Client: What chemical problem does this site pose for a binder?

Consultant: The target is a DUF3846 domain-containing protein from Nocardia. The site mixes threonine-rich strand, hydrophobic side chains and an acidic loop, so our nanobody has to cover nonpolar surface while satisfying hydroxyls and exposed backbone. All structures and binding effects here come from computational models, and none is an experimental measurement.

Client: These are the starting sequences, each numbered sequentially, with no antibody numbering scheme.

Target: MRVVLIKPDEAPQTVEISGSMEDILRLLDCDYAETVTLTPATLLLHSDSAKRESRAENVGATVFFQYAGARFEDHIAGNAVIVGVDDEGEFAEPDLNTLMSAVEAYEKNKDR

Nanobody: EVQLVESGGGLVQAGGSLRLSCAASGFTISSYDSTWYRQAPGKEREWVAAIYRSGSIDYADSVKGRFTISRDNSKNTVYLQMNSLKPEDTAVYYCNVLNARNSNRVLRYWGQGTQVTVSS

In silico complex, binder last:
């Protein structure tokens, strides 16, 4: 299963995972993820603890976080993962439009 | 004890309007992401309108400008106002909530659906 990984100061990239939460937590480098719904079929996951750990701000992921209507004082720190979700709530591959939107958001905001 | 009950479906002429309701019980609907889906015969279920816990709203391109999603927290209810209905809007409409607060487990809950039939 391919998902989108966004690291601080890096372009979004596609990575292969088994589709388990454990694989996502490894990509996030955390014990617990926070979830933001981008569309009813697409989730953004990020580290629950990354801000307390003073990890680097992720401008690319923060744009998606704010797109979902997060408060303006909130930002994403550390790694973020974009993943699809099916009708049962299981992880799935995100669609191509989601990947293209992630790349476009990164390109518009990479100089911040 | 979590329940979602859709109502307001029916038969309507093309160009007409319907208002769907999704009444939630067992949880506070404004704390979850709420989505209307539809499924036409022989097709996969597709989302058409979402209202997120933040209050942000999103629509599928096929319904933009015709459908309006809203939430009334005092009634624990989500609505879908459907205007300018077309025969291709004929489907069973489902209400869905997504439990996004539990980041290590994502859960979806579905209503039983309400039929909307748009005749030409």
């Amino acid at each position: 299963m391919r998902v989108v990984l966004i690291k601080p100061d890096e372009a979004p990239q596609t990575v292969e995972i088994s589709g388990s939460m454990e694989d996502i937590l490894r990509l996030l480098d955390c014990d617990y993820a926070e979830t933001v719904t981008l569309t009813p079929a697409t989730l953004l996951l990020h580290s629950d603890s990354a801000k307390r750990e003073s990890r680097a701000e992720n401008v690319g992921a923060t744009v998606f976080f704010q797109y979902a209507g997060a408060r303006f004082e909130d930002h994403i720190a550390g790694n973020a993962v974009i993943v699809g979700v099916d009708d049962e709530g299981e992880f799935a591959e995100p669609d191509l439009n989601t990947l293209m939107s992630a790349v476009e958001a990164y390109e518009k905001n990479k100089d911040r | 004890e979590v329940q979602l009950v859709e109502s307001g479906g029916g038969l309507v002429q093309a160009g007409g309007s319907l208002r769907l309701s999704c009444a939630a019980s067992g949880f506070t609907i404004s704390s979850y992401d709420s989505t209307w889906y539809r499924q036409a015969p022989g097709k996969e279920r597709e989302w058409v309108a979402a209202i997120y816990r933040s209050g942000s709203i999103d629509y599928a391109d096929s319904v933009k400008g015709r459908f309006t999603i809203s939430r009334d927290n005092s009634k624990n209810t989500v609505y879908l106002q459907m205007n300018s209905l077309k025969p291709e809007d004929t489907a069973v409409y489902y209400c869905n909530v997504l439990n996004a607060r539990n980041s290590n487990r994502v859960l979806r809950y579905w209503g039983q659906g309400t039929q909307v039939t748009v005749s030409s």

How do they meet?

Consultant: The nanobody's Asp33 and Tyr52 meet target Thr37, and its Arg53 hydrogen-bonds to the backbone of target Thr35. Its own Thr35 and Trp47 rest against target Pro40. CDR3 spans the hydrophobic patch and acidic loop, where framework Arg45 and Trp110 engage target Asp87. This design is our initial baseline.

Client: The first round changes nanobody Tyr52 to Arg, Ser56 to Lys and Asn104 to Leu. What happens?

Consultant: The combination is expected to reduce affinity sharply. In the baseline, Tyr52 lies against target Thr37, Ser56 grazes Ala68 and Gly69, and Asn104 hydrogen-bonds to the backbone of target Asp31 and Ala33, which leucine's side chain cannot do. The variant has no reliable docked arrangement, and no single mutation can be blamed.

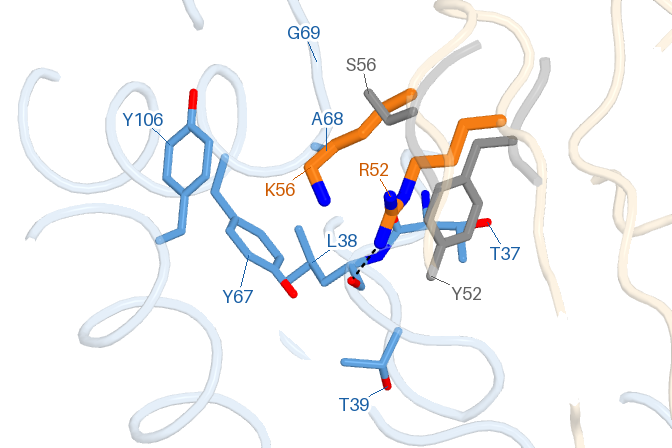
Tyr52 to Arg and Ser56 to Lys near target Thr37, Ala68 and Gly69, with old side chains gray, new ones orange and target residues blue. The close-ups each come from a single predicted structure, whose polar contacts are dashed; the text counts only contacts that most of the models share.

Client: And Tyr52 to Gly alone, in CDR2?

Consultant: That is predicted to be severely damaging. Glycine removes the ring that covers target Thr37, and the pose becomes uncertain. I infer that the ring supplies important packing.

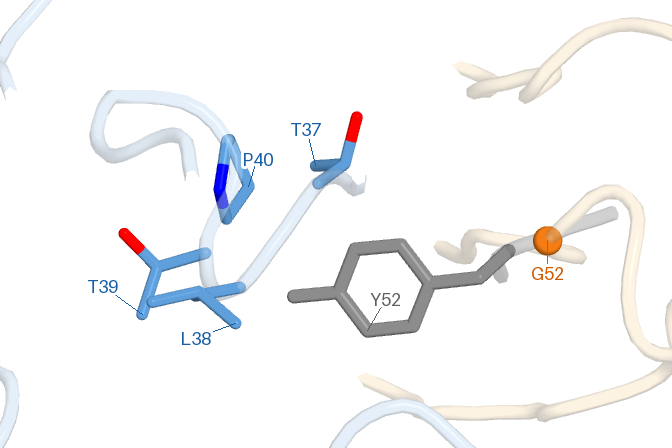
Tyr52 to Gly beside target Thr37, Thr39 and Pro40.

Client: What about Asp58 to Glu, also in CDR2?

Consultant: It makes a far poorer predicted binder. Aspartate only brushes target Leu38, yet the longer acid leaves no dependable pose. So faint a contact doesn't explain the loss.

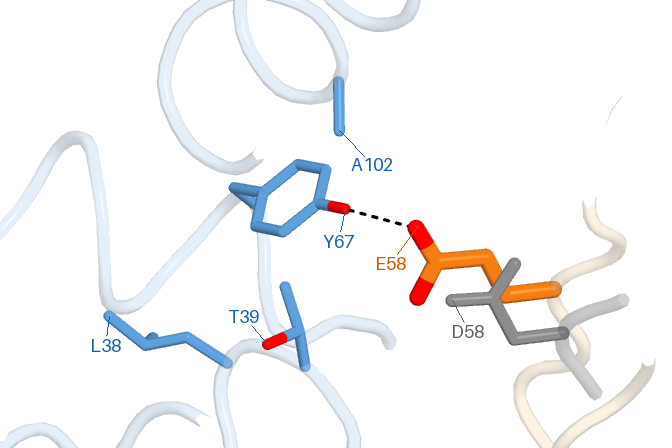
Asp58 to Glu near target Leu38, Thr39 and Tyr67.

Client: How does Ser56 to Thr fare?

Consultant: It is predicted to be harmful, though less so than the preceding mutations. Serine skims target Ala68 and Gly69. Threonine keeps the hydroxyl and adds a methyl, but its placement is uncertain, so the cause is unclear.

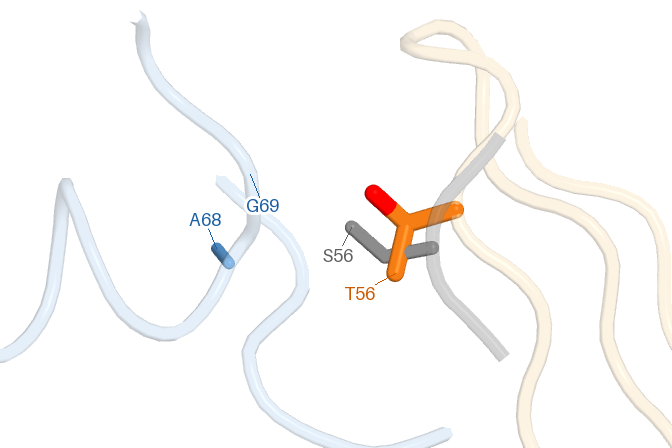
Ser56 to Thr beside target Ala68 and Gly69.

Client: In CDR3, what does Leu98 to Lys do?

Consultant: It is predicted to be strongly deleterious. Leucine lightly contacts target Thr37 and Leu43, while the lysine variant finds no convincing pose. A charge may be costly in these largely nonpolar surroundings.

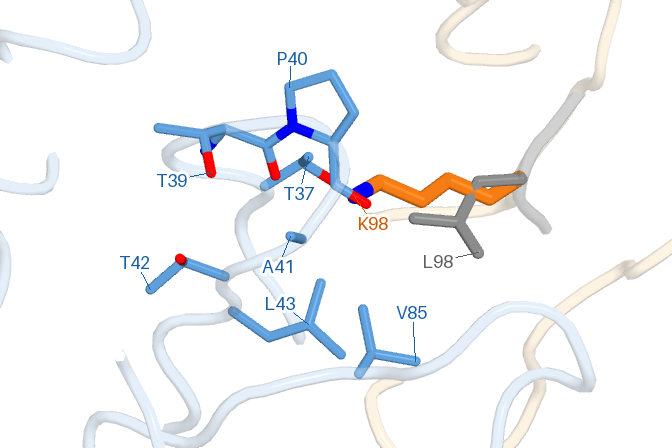
Leu98 to Lys, overlaid on the baseline pose, near target Thr37, Pro40 and Leu43.

Client: Back in CDR2, Ser54 to Tyr?

Consultant: Affinity is expected to fall steeply. Serine sits at the edge of target Ala68 and Gly69. The large ring may not fit there, though without a trustworthy pose that remains a guess.

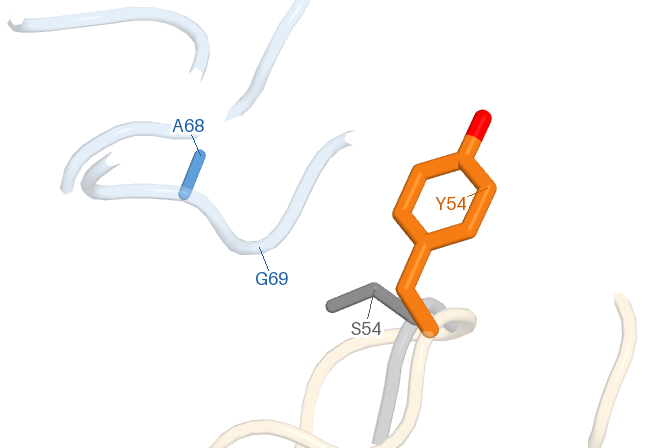
Ser54 to Tyr, overlaid on the baseline pose, by target Ala68 and Gly69.

Client: Suppose we combine Asp58 to Asn, Val106 to Ala and Arg108 to Ser.

Consultant: Together they are predicted to be very damaging. Besides losing the charge at 58, the nanobody shortens Val106, which rests on target Leu43 and Phe91, and Arg108, which hydrogen-bonds to the backbone of target Pro40 and Asp86. No clear pose emerges, and the effects cannot be separated.

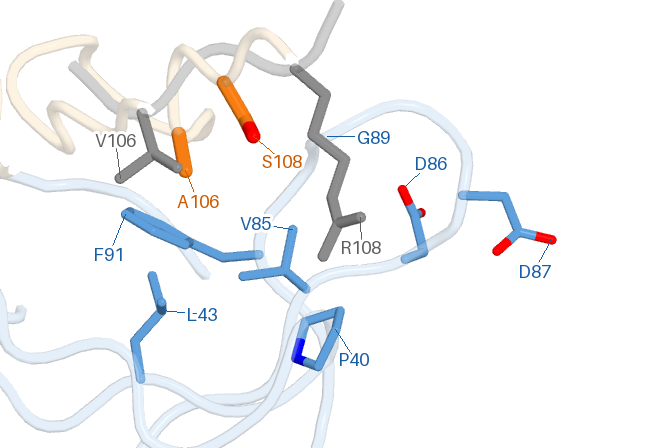
Val106 to Ala and Arg108 to Ser near target Pro40, Leu43, Asp86 and Phe91.

Client: What about Arg105 to Ser, in CDR3?

Consultant: That is predicted to be neutral. Both residues make only glancing contact with target Met21, suggesting that the arginine adds little. The baseline stays as it is.

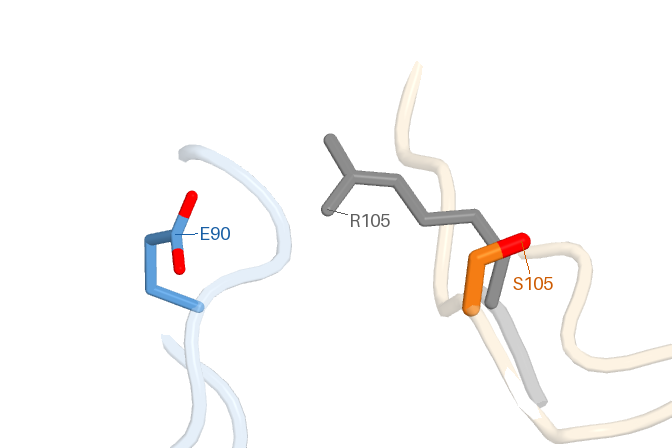
Arg105 to Ser near target Glu90.

Client: And Arg108 to Gly by itself?

Consultant: This is a much poorer predicted binder, with no settled pose. Arginine's backbone bonds to target Pro40 and Asp86 need its side chain, as does its packing against Asp87 and Gly89. Its positively charged, hydrogen-donating tip seems well suited to carbonyls at an acidic loop.

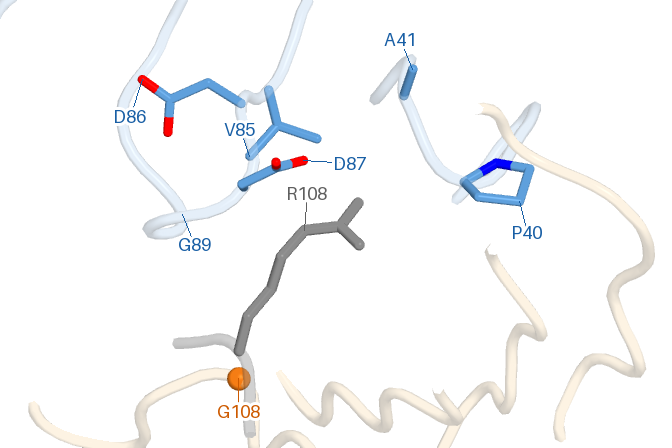
Arg108 to Gly, overlaid on the baseline pose, by target Pro40, Asp86 and Asp87.

Client: How about Arg105 to Lys?

Consultant: It is predicted to be highly harmful. The pose becomes unreliable, although lysine keeps the charge and arginine only grazes target Met21. With serine tolerated here, the contacts offer no explanation.

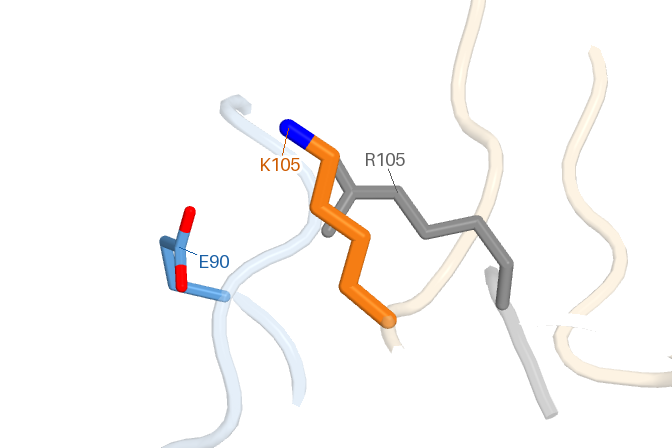
Arg105 to Lys near target Glu90.

Client: This round has Ser56 to Asn, Leu98 to Glu and Arg108 to Asn.

Consultant: The set is expected to reduce affinity greatly, and its docking is unresolved. Position 56 stays polar, position 98 brings a charge toward target Leu43, and asparagine lacks arginine's reach toward the target backbone. Any of these could contribute.

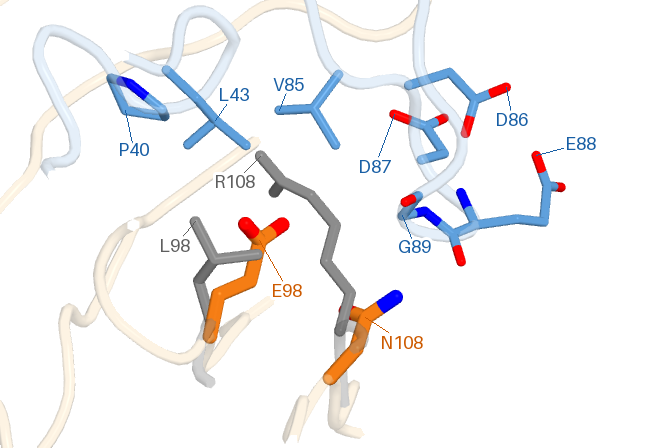
Arg108 to Asn and Leu98 to Glu, overlaid on the baseline pose, near target Pro40, Leu43 and Asp86.

Client: In CDR1, what does Asp33 to Gly do?

Consultant: The prediction is strongly deleterious. Aspartate hydrogen-bonds to target Thr37, and glycine offers no carboxylate to do so. No firm pose remains, suggesting that this bond helps position the nanobody.

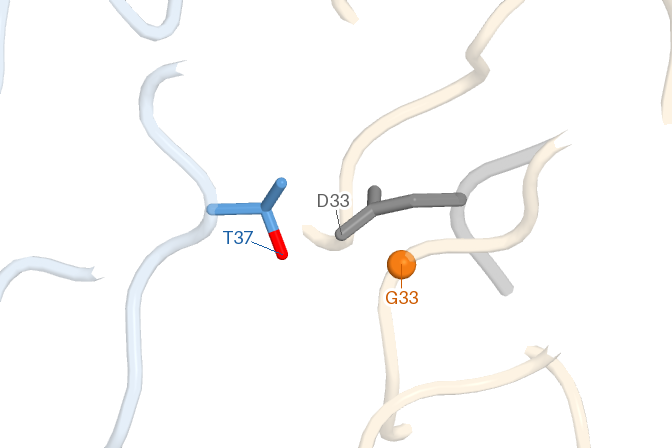
Asp33 to Gly beside target Thr37.

Client: What about Ser56 to Ile, Ser103 to Ala and Val106 to Ile?

Consultant: These are expected to enhance affinity, and all three enter the baseline. Ile56 settles against target Gly69, which serine only skimmed. Ala103 meets target Met21, where serine had no steady partner. Ile106 keeps target Phe91 and trades Leu43 for Gly89, while nanobody Ala100 picks up Leu43.

Meanwhile, nanobody Asn104 loses its backbone bonds to target Asp31 and Ala33 and its contact with Tyr32. The added nonpolar packing may outweigh that loss, but the credit belongs to the set.

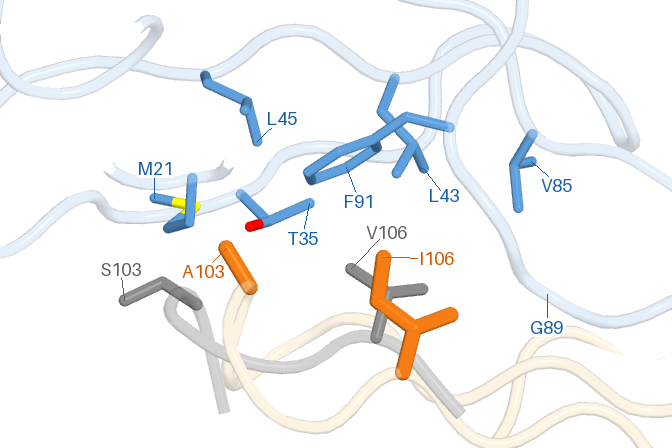
Val106 to Ile and Ser103 to Ala near target Met21, Leu43, Gly89 and Phe91.

Client: From there, what of Asp58 to Asn, Ile106 to Ala and Arg108 to Ala?

Consultant: The result is a far poorer predicted binder that cannot be placed reliably. Asp58 has no steady target contact in this baseline. The alanines, however, probably forfeit both the cover over target Gly89 and Phe91 and the backbone bonds to Pro40 and Asp86.

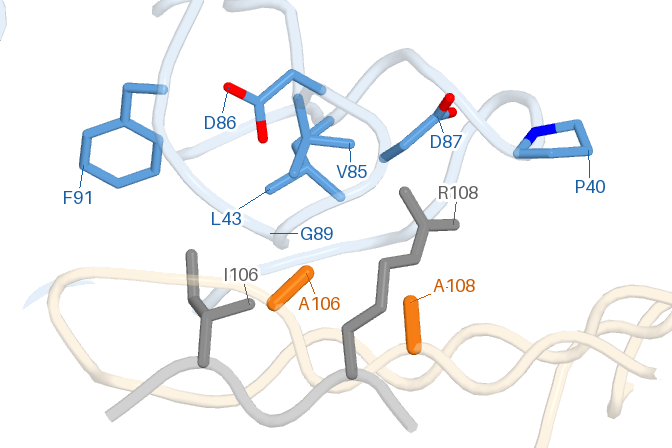
Ile106 to Ala and Arg108 to Ala near target Pro40, Asp86, Gly89 and Phe91.

Client: And Ala50 to Glu, Asp58 to Thr and Arg108 to Asn?

Consultant: That combination is predicted to be severely damaging, with no credible pose. Ala50 in CDR2 just reaches target Pro40, so glutamate could crowd a nonpolar spot. Asp58 has no stable contact to lose, but replacing Arg108 might alone account for the result.

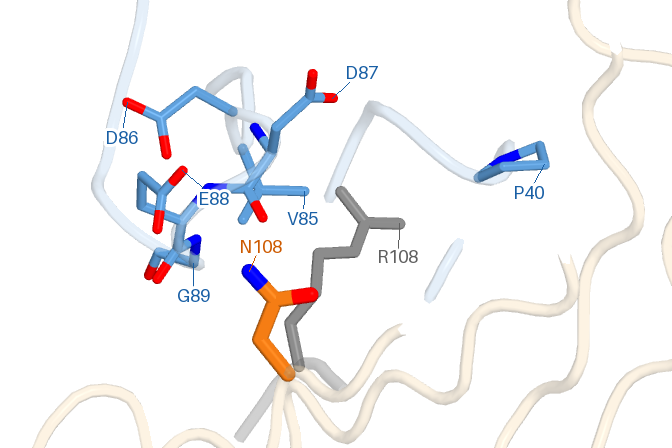
Arg108 to Asn, overlaid on the baseline pose, by target Pro40, Asp86 and Asp87.

Client: What does Arg108 to Tyr do on its own?

Consultant: Affinity is expected to drop sharply, and the docking is again uncertain. Tyrosine offers bulk and a hydroxyl, but lacks the charge and multiple donors that arginine brings to target Pro40 and Asp86. Size alone appears insufficient.

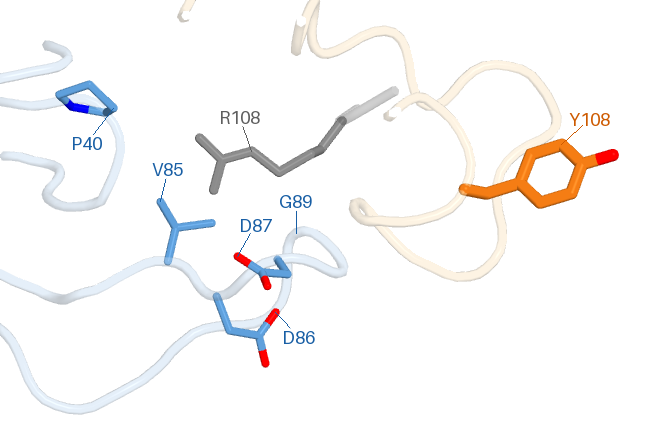
Arg108 to Tyr, overlaid on the baseline pose, by target Pro40, Asp86 and Gly89.

Client: How about Arg101 to Thr, in CDR3?

Consultant: It is predicted to be beneficial and joins the baseline. Both side chains only brush target Thr35, so the gain looks indirect. Nanobody Tyr52 now also contacts target Pro40, and Ala103 reaches target Ala33. Perhaps the smaller residue lets the loops seat more closely.

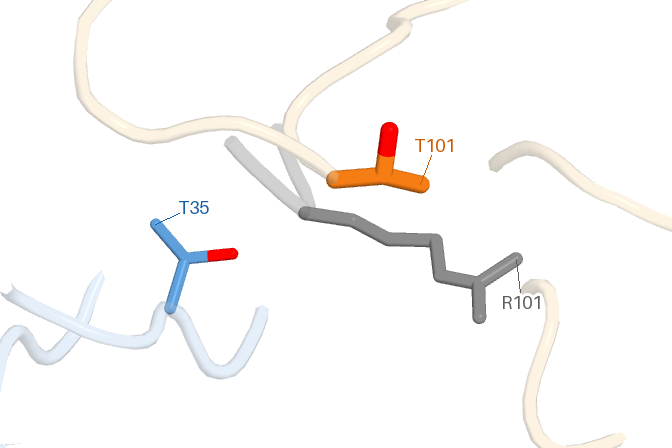
Arg101 to Thr beside target Thr35.

Client: With that baseline, what about Arg53 to Leu, Ala103 to Trp and Arg108 to Glu?

Consultant: They are predicted to be very harmful together, leaving no dependable pose. Leucine cannot reproduce Arg53's bonds to the side chain and backbone of target Thr35. Tryptophan may overfill the space by target Met21 and Ala33, and glutamate reverses the charge facing the acidic loop. Their shares are unknown.

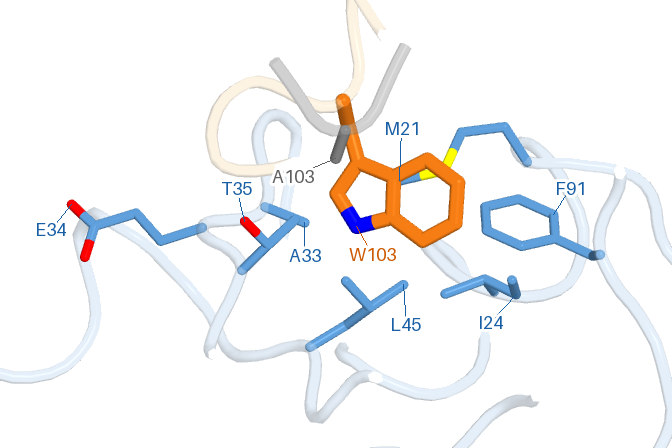
Ala103 to Trp, overlaid on the baseline pose, near target Met21, Ala33 and Thr35.

Client: And Leu98 to Ile, Ala103 to Gly and Arg108 to Ile?

Consultant: This variant is a much poorer predicted binder whose placement is unresolved. It reshapes a light contact with target Pro40, Leu43 and Val85, and removes the methyl facing Met21 and Ala33. It also gives up Arg108's backbone bonds, which now include target Val85. That loss is a plausible cause, though not isolated here.

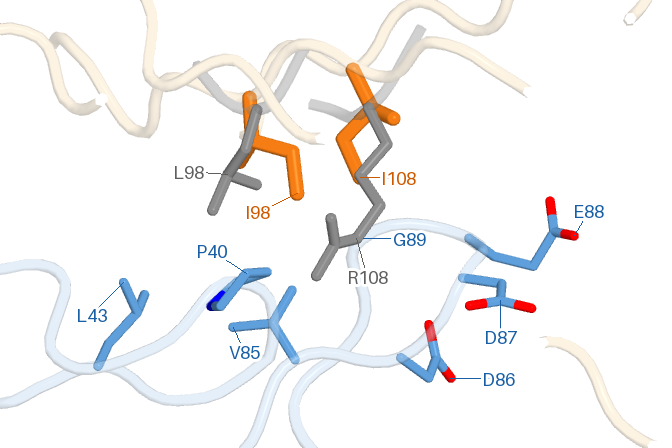
Arg108 to Ile and Leu98 to Ile, overlaid on the baseline pose, near target Pro40, Leu43 and Val85.

Client: Which design comes out best overall?

Consultant: The one carrying Ser56 to Ile, Arg101 to Thr, Ser103 to Ala and Val106 to Ile. It is a far better predicted binder than the start, with a confidently modelled interface.

Its sequence is: EVQLVESGGGLVQAGGSLRLSCAASGFTISSYDSTWYRQAPGKEREWVAAIYRSGIIDYADSVKGRFTISRDNSKNTVYLQMNSLKPEDTAVYYCNVLNATNANRILRYWGQGTQVTVSS

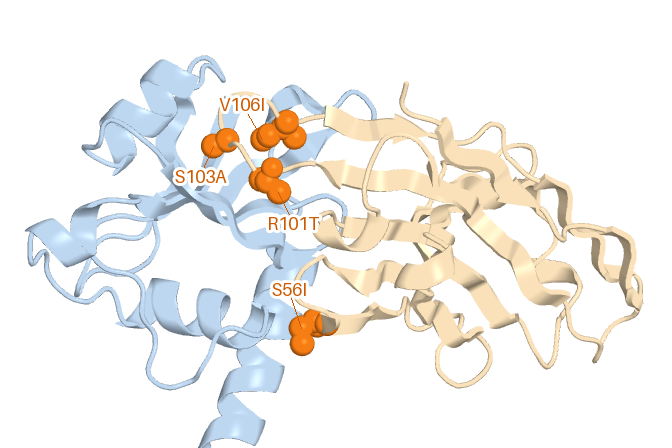
The final complex, with the target pale blue, the nanobody pale orange and side chains that differ from the start as orange spheres.

Client: So what does this target want from a binder?

Consultant: The predictions favor precise polar anchors surrounded by nonpolar packing. Nanobody Arg108 bonds to the backbone of target Pro40, Val85 and Asp86, while Asp33 and the ring of Tyr52 hold target Thr37. Single mutations support all three. Arg53 at target Thr35, Trp47 at Pro40 and Trp110 at Asp87 also contribute contacts, but are not tested individually.

Around these, the predictions favor Ile56 against target Gly69, Ala103 against Met21 and Ile106 against Phe91 as a set, plus threonine over arginine at nanobody position 101.

They argue against stripping or replacing the anchors, putting a charge at nanobody position 98 or placing a large ring at 54. They also disfavor Ser56 to Thr, Asp58 to Glu and Arg105 to Lys, so even a conservative mutation at a faint contact should not be assumed harmless.